User: My target is the CRISPR-associated endoribonuclease Cas2 from Actinomycetes: MALTVIVAYDISEDNRRARLAAVLQAYGDRIQKSVFVLSADQPLIDDLHRRARDIIDLDRDSVYFFRQCAPCWESVGVVGQATVAEPQRYWAVF

My starting antibody Fv is: VH: QITLKESGPTLVKPTQTLTLTCTFSGFSFSTSDVSVSWIRQPPGKALEWLASIYSDDFKLYNPSLKSRLTVTKDTSKNQVVLTMTNMDPVDTATYYCARTGDGVFHYWGQGTLVTVSS VL: DIQMTQSPSSLSTSVGDRVTITCRASQDIEDDLAWYQQKPGKAPKLLIYDADTLQSGVASRFSGSGSGTDFTFTISSLQPEDVATYFCQQAFQDPYTFGQGTKLEIK

The two are predicted to dock like this:
Amino acid sequence: MALTVIVAYDISEDNRRARLAAVLQAYGDRIQKSVFVLSADQPLIDDLHRRARDIIDLDRDSVYFFRQCAPCWESVGVVGQATVAEPQRYWAVF
Amino acid sequence: QITLKESGPTLVKPTQTLTLTCTFSGFSFSTSDVSVSWIRQPPGKALEWLASIYSDDFKLYNPSLKSRLTVTKDTSKNQVVLTMTNMDPVDTATYYCARTGDGVFHYWGQGTLVTVSS
Amino acid sequence: DIQMTQSPSSLSTSVGDRVTITCRASQDIEDDLAWYQQKPGKAPKLLIYDADTLQSGVASRFSGSGSGTDFTFTISSLQPEDVATYFCQQAFQDPYTFGQGTKLEIK
């Protein structure tokens, strides 16, 4: 079952950063310069961990994967001009 | 001093393949965390990013043109080469190469006008 | 793709006047915005990146501000050599996209 996963990274070299971003962009949306939102099941998360380890400098870079439960994600707060894909609110329409 | 210069044909016939070379100095892929990008500008129109190439040979292409574009580099010669297939009169533009950092085009070549006509 | 819309498309003003050009992104791009100057027949020149950071060697009369979707470029006191087309560019994500430009002239 797929969950919402927030991927945030801190990568110093432009080439490694661009390569990781391209991988993540195939599965999700960029919500900040170094932050993506994905919909991913566990096999995909495991694959992305392996690919991230192959791309980054393990001594200098970091990547975080934050798995979000469905109700936790449905209550996401946004301040400022940023937007994220919102789940459809069937129970709130009426 | 960082400089870039575009070279290649200035006149190309429709359907032909364009090959442009960017030769640069004042930096190299072996000593800098940068990319080199190709950008074009049709006469009197907006700039359009085409492609970027990084020191580790990673490449990005504008999706609208990806099937027609190939970018390569020769690190030892400080050169980047753009190939664009199936040229059409709408591709008439000034083509620039630029040293790029984090999506920003910091230093530009003087550009080369490529005219596509029969 | 992120669309960049500039206003005005052209502007005519006097030496010494304050010039303001705006740029709007179709989505939040944080501060990942650059401003370029292009004189006729010349390559673009980077003036400002990260919305408000002046490129090395650029005159202090040029400045930028804004974040998110709305950005402003300012020339505090127009000089004769500032006649050019100015355009914004988002650096938030590929494909990197440019505004259509603002042509600046002196009366």
């Amino acid at each position: 079952m797929a969950l919402t996963v927030i991927v945030a990274y801190d990568i110093s070299e432009d080439n490694r950063r661009a390569r990781l971003a391209a991988v993540l962009q195939a599965y999700g949306d960029r919500i900040q310069k170094s932050v993506f939102v994905l919909s991913a099941d566990q096999p995909l998360i495991d694959d992305l961990h392996r690919r991230a380890r192959d791309i980054i400098d393990l001594d200098r870079d970091s990547v975080y994967f934050f798995r979000q439960c469905a109700p936790c994600w449905e209550s996401v707060g946004v301040v400022g001009q940023a937007t994220v894909a919102e789940p459809q609110r069937y129970w709130a329409v009426f | 001093q960082i400089t870039l210069k575009e070279s290649g044909p200035t006149l190309v016939k429709p359907t032909q393949t364009l090959t442009l070379t960017c030769t640069f100095s004042g930096f190299s892929f072996s000593t800098s965390d940068v990319s080199v990008s190709w950008i074009r500008q049709p006469p009197g129109k907006a700039l359009e990013w085409l492609a970027s190439i990084y020191s580790d040979d990673f490449k990005l292409y504008n999706p609208s043109l990806k099937s027609r574009l190939t970018v390569t580099k020769d690190t030892s010669k400080n050169q980047v080469v753009l190939t664009m297939t199936n040229m059409d009169p709408v591709d008439t533009a000034t083509y620039y190469c630029a040293r790029t950092g984090d999506g920003v085009f910091h230093y530009w070549g003087q550009g080369t006008l490529v005219t596509v006509s029969s | 793709d992120i669309q960049m819309t500039q206003s005005p498309s052209s502007l005519s003003t006097s030496v010494g006047d304050r010039v303001t050009i705006t740029c709007r992104a179709s989505q939040d791009i944080e501060d990942d915005l650059a401003w370029y100057q292009q004189k006729p027949g010349k390559a673009p020149k980077l003036l400002i990146y990260d919305a408000d950071t002046l490129q090395s060697g650029v005159a202090s009369r040029f400045s930028g501000s804004g974040s998110g979707t709305d950005f402003t470029f300012t020339i505090s006191s127009l000089q004769p050599e500032d006649v050019a087309t100015y355009f914004c560019q988002q650096a938030f994500q590929d494909p990197y996209t440019f505004g259509q430009g603002t042509k600046l002239e002196i009366k």

Where does it sit?

Model: VH covers the target's E13 to A22, mostly helix, while VL meets R30, Q32, K33, Q81 and A82. Numbering is sequential along each chain, and residues without a VH or VL label are the target's. All structures and binding effects here come from computation, not measurement.

User: VH Y54 touches D14, N15 and A18; VH F58 touches A18, R19 and A22; VL D28 touches Q81 and A82. Is VH Y54F/F58L with VL D28N an upgrade?

Model: No, a large predicted downgrade, with no reliable pose. The lost hydroxyl or aromatic ring may matter against the helix, but neither is tested alone.

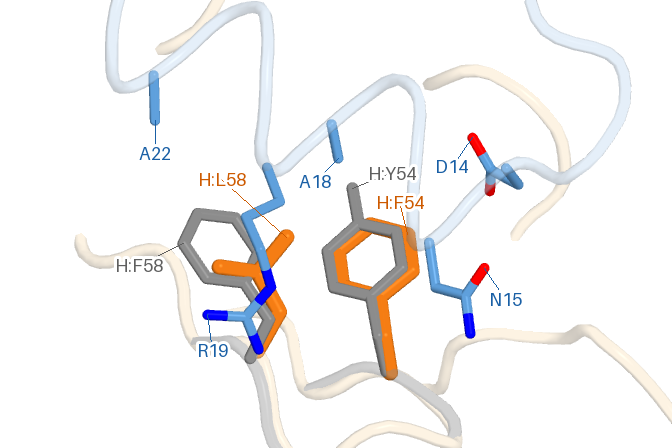
VH Y54F/F58L overlaid near D14, N15, A18 and R19, with old side chains gray, new ones orange and target residues blue. Each close-up shows one of several predicted models, with close polar atoms joined by dashes; some don't hold up in repeat predictions, and the text doesn't count them.

User: VH D56 touches N15 and salt-bridges R19; VH T100 grazes D14. Does binding survive VH Y54N/D56Y/T100R intact?

Model: No, predicted binding weakens sharply, and placement is uncertain. Asparagine probably cannot replace the tyrosine's broad packing surface.

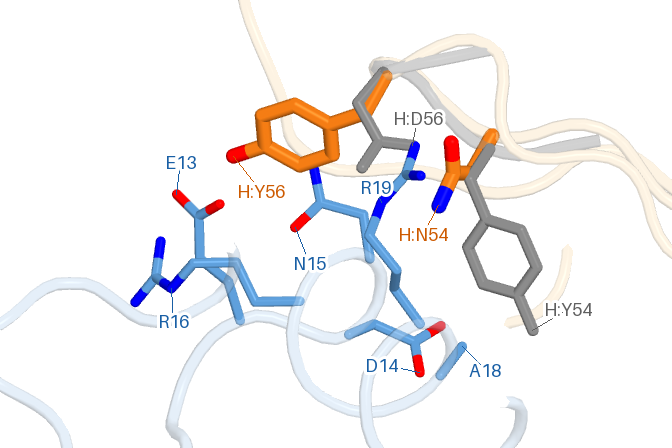
VH Y54N/D56Y overlaid near D14, N15, A18 and R19.

User: VL Q93 rests on R30, and VL D94 brushes Q25. If we make VL D28R/Q93F/D94E, do we lose affinity?

Model: Yes, predicted affinity falls. No dependable pose emerges, so contacts cannot say why.

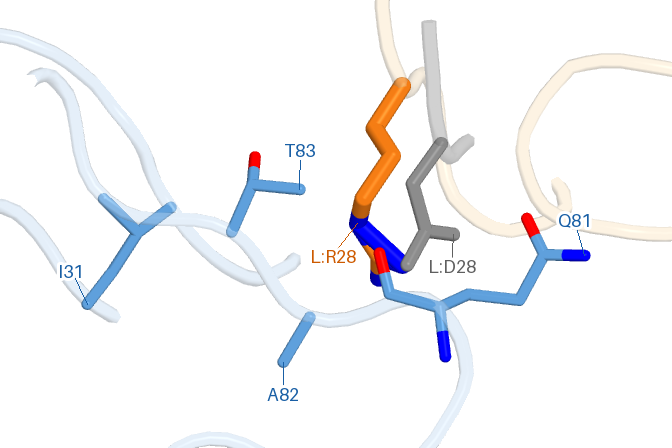
VL D28R beside Q81, A82 and T83.

User: VH V34 has no steady contact. Is VH V34A/D56K, which reverses the charge facing R19, likely to strengthen binding?

Model: No, it is predicted to weaken it. VH A34 grazes N15 and VH K56 barely reaches R19, perhaps because lysine and arginine repel.

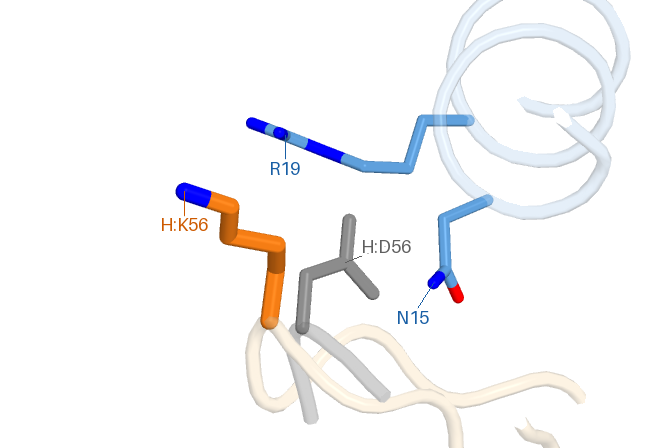
VH D56K beside N15 and R19.

User: VL E30 touches Q32 and hydrogen-bonds K33's backbone; VL F92 lies against R30, Q32 and K33. Does VL E30L/F92D reduce affinity?

Model: Yes, modelled affinity drops steeply, without a settled pose. Leucine's side chain cannot hydrogen-bond, and aspartate probably covers those long side chains poorly.

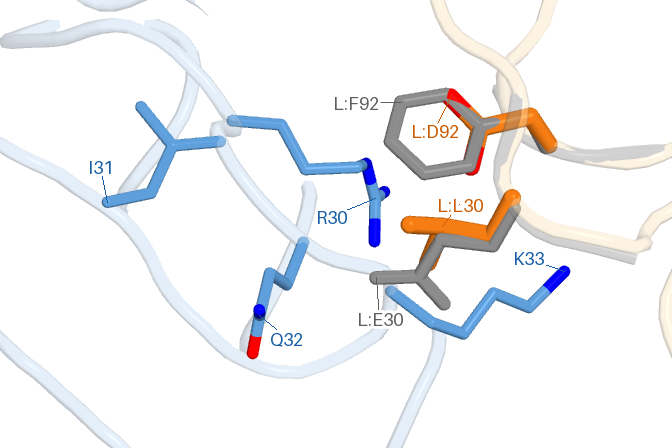
VL E30L/F92D overlaid near R30, Q32 and K33.

User: VH D33 touches E13 and D14, bonding to the latter's backbone; VH G101 grazes D14. Is VH D33G/G101N with VL F92R an upgrade?

Model: No, a large computed downgrade, with no clear placement. Losing that bond or the VL ring could be responsible.

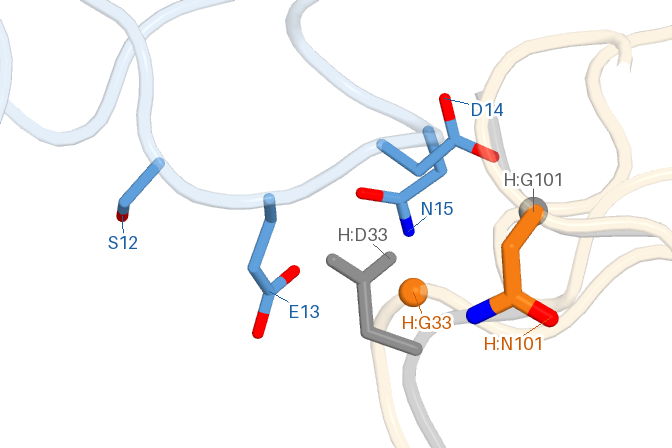
VH D33G/G101N overlaid near E13, D14 and N15.

User: Does binding survive VH D56T/G101H intact, with R19's salt-bridge partner and the glycine by D14 replaced?

Model: Yes, and predicted binding improves greatly, making this mutant the running best. VH T56 packs against and hydrogen-bonds N15, while VH S55 loses its bond there. VH H101 rests on D14, and VH Y54 gains a hydrogen bond to D14. A closer polar fit seems to outweigh the salt bridge, though neither edit can take sole credit.

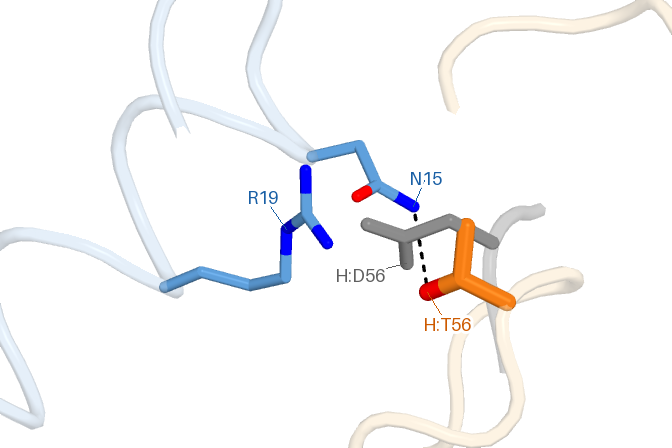
VH D56T beside N15 and R19.

User: VL D32 salt-bridges K33, and VH D33 sits beside two target acids. If we add VH D33K and VL D32W, do we lose affinity?

Model: Yes, predicted affinity falls heavily, and the pose is unresolved. Lysine looks complementary to E13 and D14, but it cannot accept backbone hydrogen bonds as aspartate can. Tryptophan may also crowd K33.

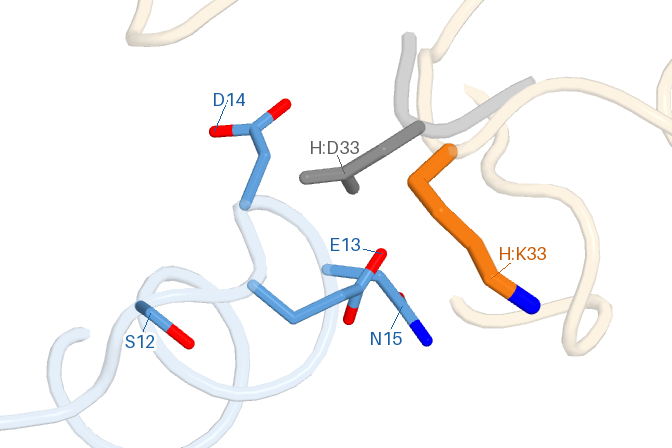
VH D33K beside E13, D14 and N15.

User: VH V36 has no steady contact, VL D32 pairs with K33, and VL D94 brushes Q25. Is VH V36I with VL D32S/D94P likely to strengthen binding?

Model: Yes, predicted binding improves, and this becomes the running best. VH I36 still makes no steady contact, VL S32 hydrogen-bonds K33, and VL P94 packs against Y90. The pose shifts, and VH F58 also reaches A92, V93 and F94. This wider nonpolar contact plausibly explains the combined gain.

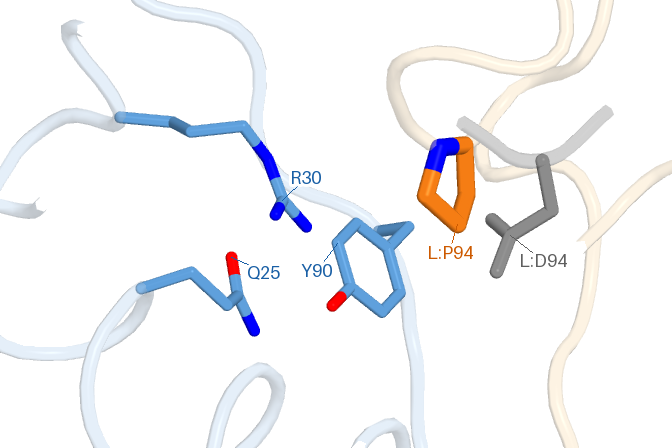
VL D94P with Q25, R30 and Y90.

User: VH L60 now touches Y90 and A92, and VL Q27 touches A85. Does VH L60M with VL Q27Y/F92E reduce affinity?

Model: Yes, computed affinity decreases sharply, with no trustworthy pose. Removing the VL ring from R30, Q32 and K33 is again a suspect.

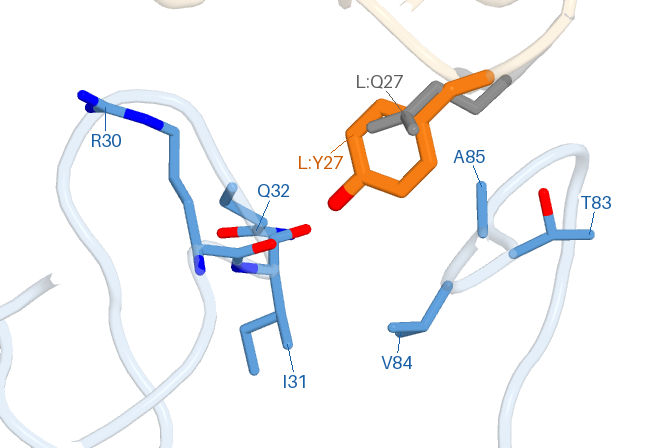
VL Q27Y overlaid near T83, V84 and A85.

User: VH T56 bonds N15, VH H101 now only grazes D14, and VL P94 meets Y90. Is VH T56S/H101L with VL P94D an upgrade?

Model: No, a predicted downgrade. VH S56 keeps the bond and VH L101 packs against D14, but VL D94 merely brushes Q25. The pose shifts and VH F58 loses A92 to F94, suggesting that proline supports that contact.

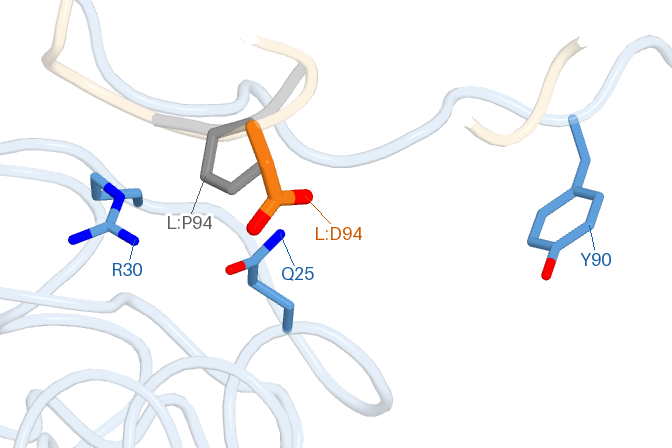
VL P94D with Q25, R30 and Y90.

User: VH T100 grazes D14; VH D102 bonds D14 through its backbone and salt-bridges R17 and K33. Does binding survive VH T100K/D102N intact?

Model: No, modelled binding weakens greatly. In a different pose, VH K100 pairs with D29 and VH N102 barely reaches Q25 and A26. Neutralizing the aspartate probably removes an anchor.

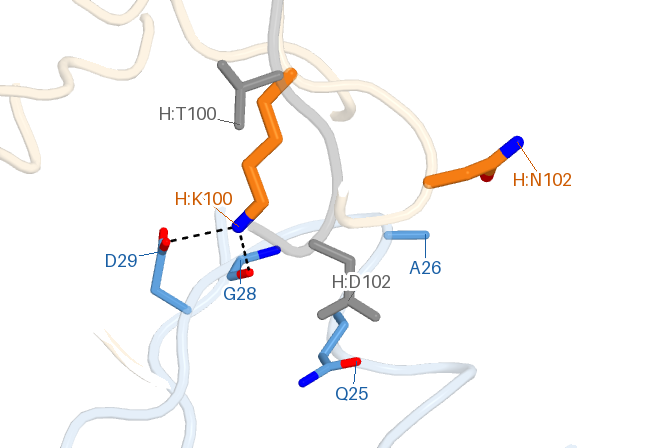
VH T100K/D102N near Q25, A26 and D29, with the old binder overlaid on the new pose.

User: VH K59 pairs backbones with V93, VL D28 bonds A82's backbone, and VL S32 bonds K33. If we make VH K59W with VL D28Q/S32E, do we lose affinity?

Model: No, predicted affinity is about the same, and the running best stays. VL Q28 bonds I31's backbone, VL E32 salt-bridges K33, and VH D33 gains a bond to N15. These may offset the losses: VH W59 and VH F58 leave V93, and VH Y54 and VH T56 drop their hydrogen bonds.

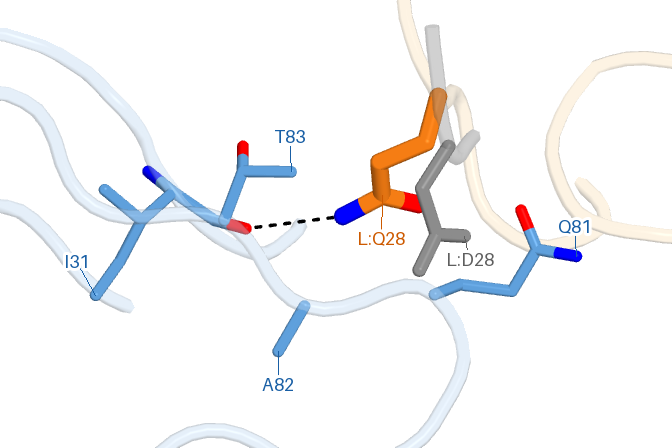
VL D28Q with I31, Q81 and A82.

User: VH Y54 and VH F58 both lie on the helix, the latter also on A92 to F94. Is VH Y54S/F58V likely to strengthen binding?

Model: No, it is expected to weaken it severely, leaving no convincing pose. Small side chains probably cannot fill the space of two rings.

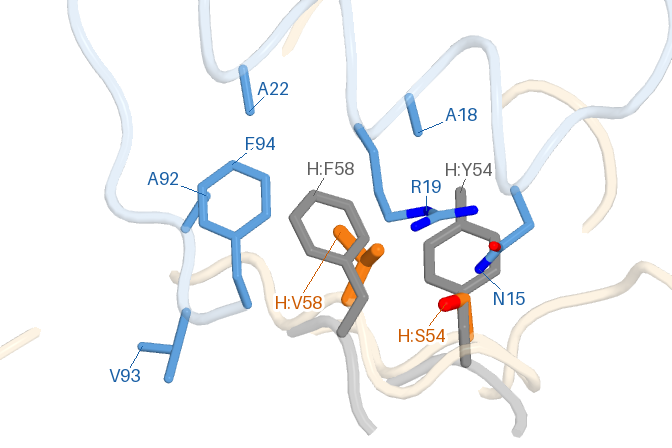
VH Y54S/F58V overlaid near N15, A18, A22 and V93.

User: VL E30 touches Q32 and K33, VL S32 bonds K33, and VL P94 meets Y90. Does VL E30D/S32D/P94S reduce affinity?

Model: Yes, predicted affinity decreases greatly as the pose shifts. VL D32 salt-bridges K33, and the backbones of VL S94 and VL F92 bond Q25 and R30, respectively. However, the shorter VL D30 barely reaches K33, and VH F58 again loses A92 to F94, which likely costs more.

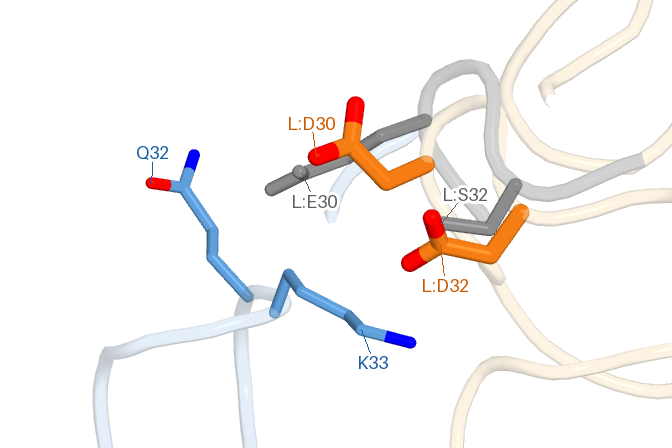
VL E30D/S32D beside Q32 and K33.

User: VH Y61 touches V93 and pairs backbones with W91, while VH F58 spans helix and strand. Is VH F58I/Y61M an upgrade?

Model: No, a large predicted downgrade, with placement uncertain. Both replacements are nonpolar, so ring shape may matter beyond hydrophobicity.

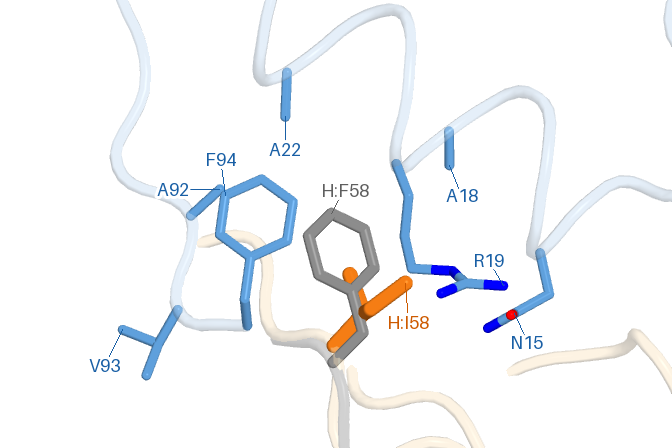
VH F58I overlaid near A18, A22, V93 and F94.

User: VH D33 bonds the D14 and N15 backbones, VL Q27 touches A85, and VL D28 bonds A82. Does binding survive VH D33W with VL Q27W/D28L intact?

Model: No, computed binding weakens sharply, without a reliable pose. Bulky replacements probably forfeit both aspartates' hydrogen bonds.

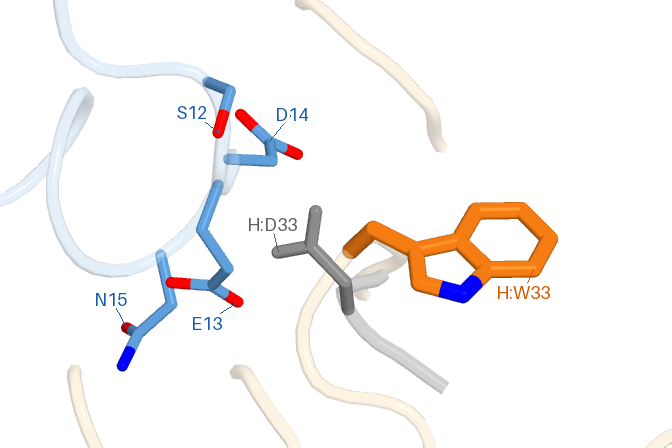
VH D33W beside E13, D14 and N15.

User: Which design is best overall?

Model: The one carrying VH V36I/D56T/G101H and VL D32S/D94P, predicted to bind far better than the start: VH: QITLKESGPTLVKPTQTLTLTCTFSGFSFSTSDVSISWIRQPPGKALEWLASIYSTDFKLYNPSLKSRLTVTKDTSKNQVVLTMTNMDPVDTATYYCARTHDGVFHYWGQGTLVTVSS VL: DIQMTQSPSSLSTSVGDRVTITCRASQDIEDSLAWYQQKPGKAPKLLIYDADTLQSGVASRFSGSGSGTDFTFTISSLQPEDVATYFCQQAFQPPYTFGQGTKLEIK

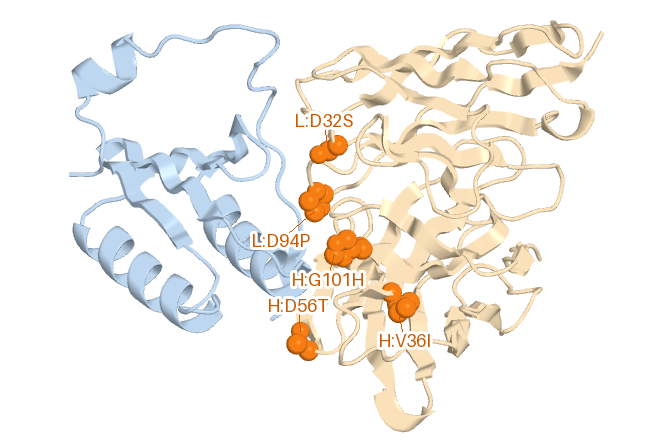
The final complex, with the target pale blue, the binder pale orange and changed side chains as orange spheres.

User: What does this target want from a binder?

Model: The predictions favor aromatic rings at VH 54 and 58 against the helix, and at VL 92 across R30, Q32 and K33. They favor aspartate at VH 102 for R17 and K33, aspartate at VH 33 for backbone bonds despite nearby acids, and glutamate's reach at VL 30.

The best design adds a small hydroxyl side chain at VH 56 for N15, histidine at VH 101 by D14, and proline at VL 94 against Y90, with VH 58 to 61 lying along Y90 to F94. VL 32 appears to accept serine or an acid opposite K33.

Avoid shrinking the rings, stripping the anchoring acids, replacing the proline or facing R19 with a positive charge. Every mutant combines edits, so each single-position preference remains an inference.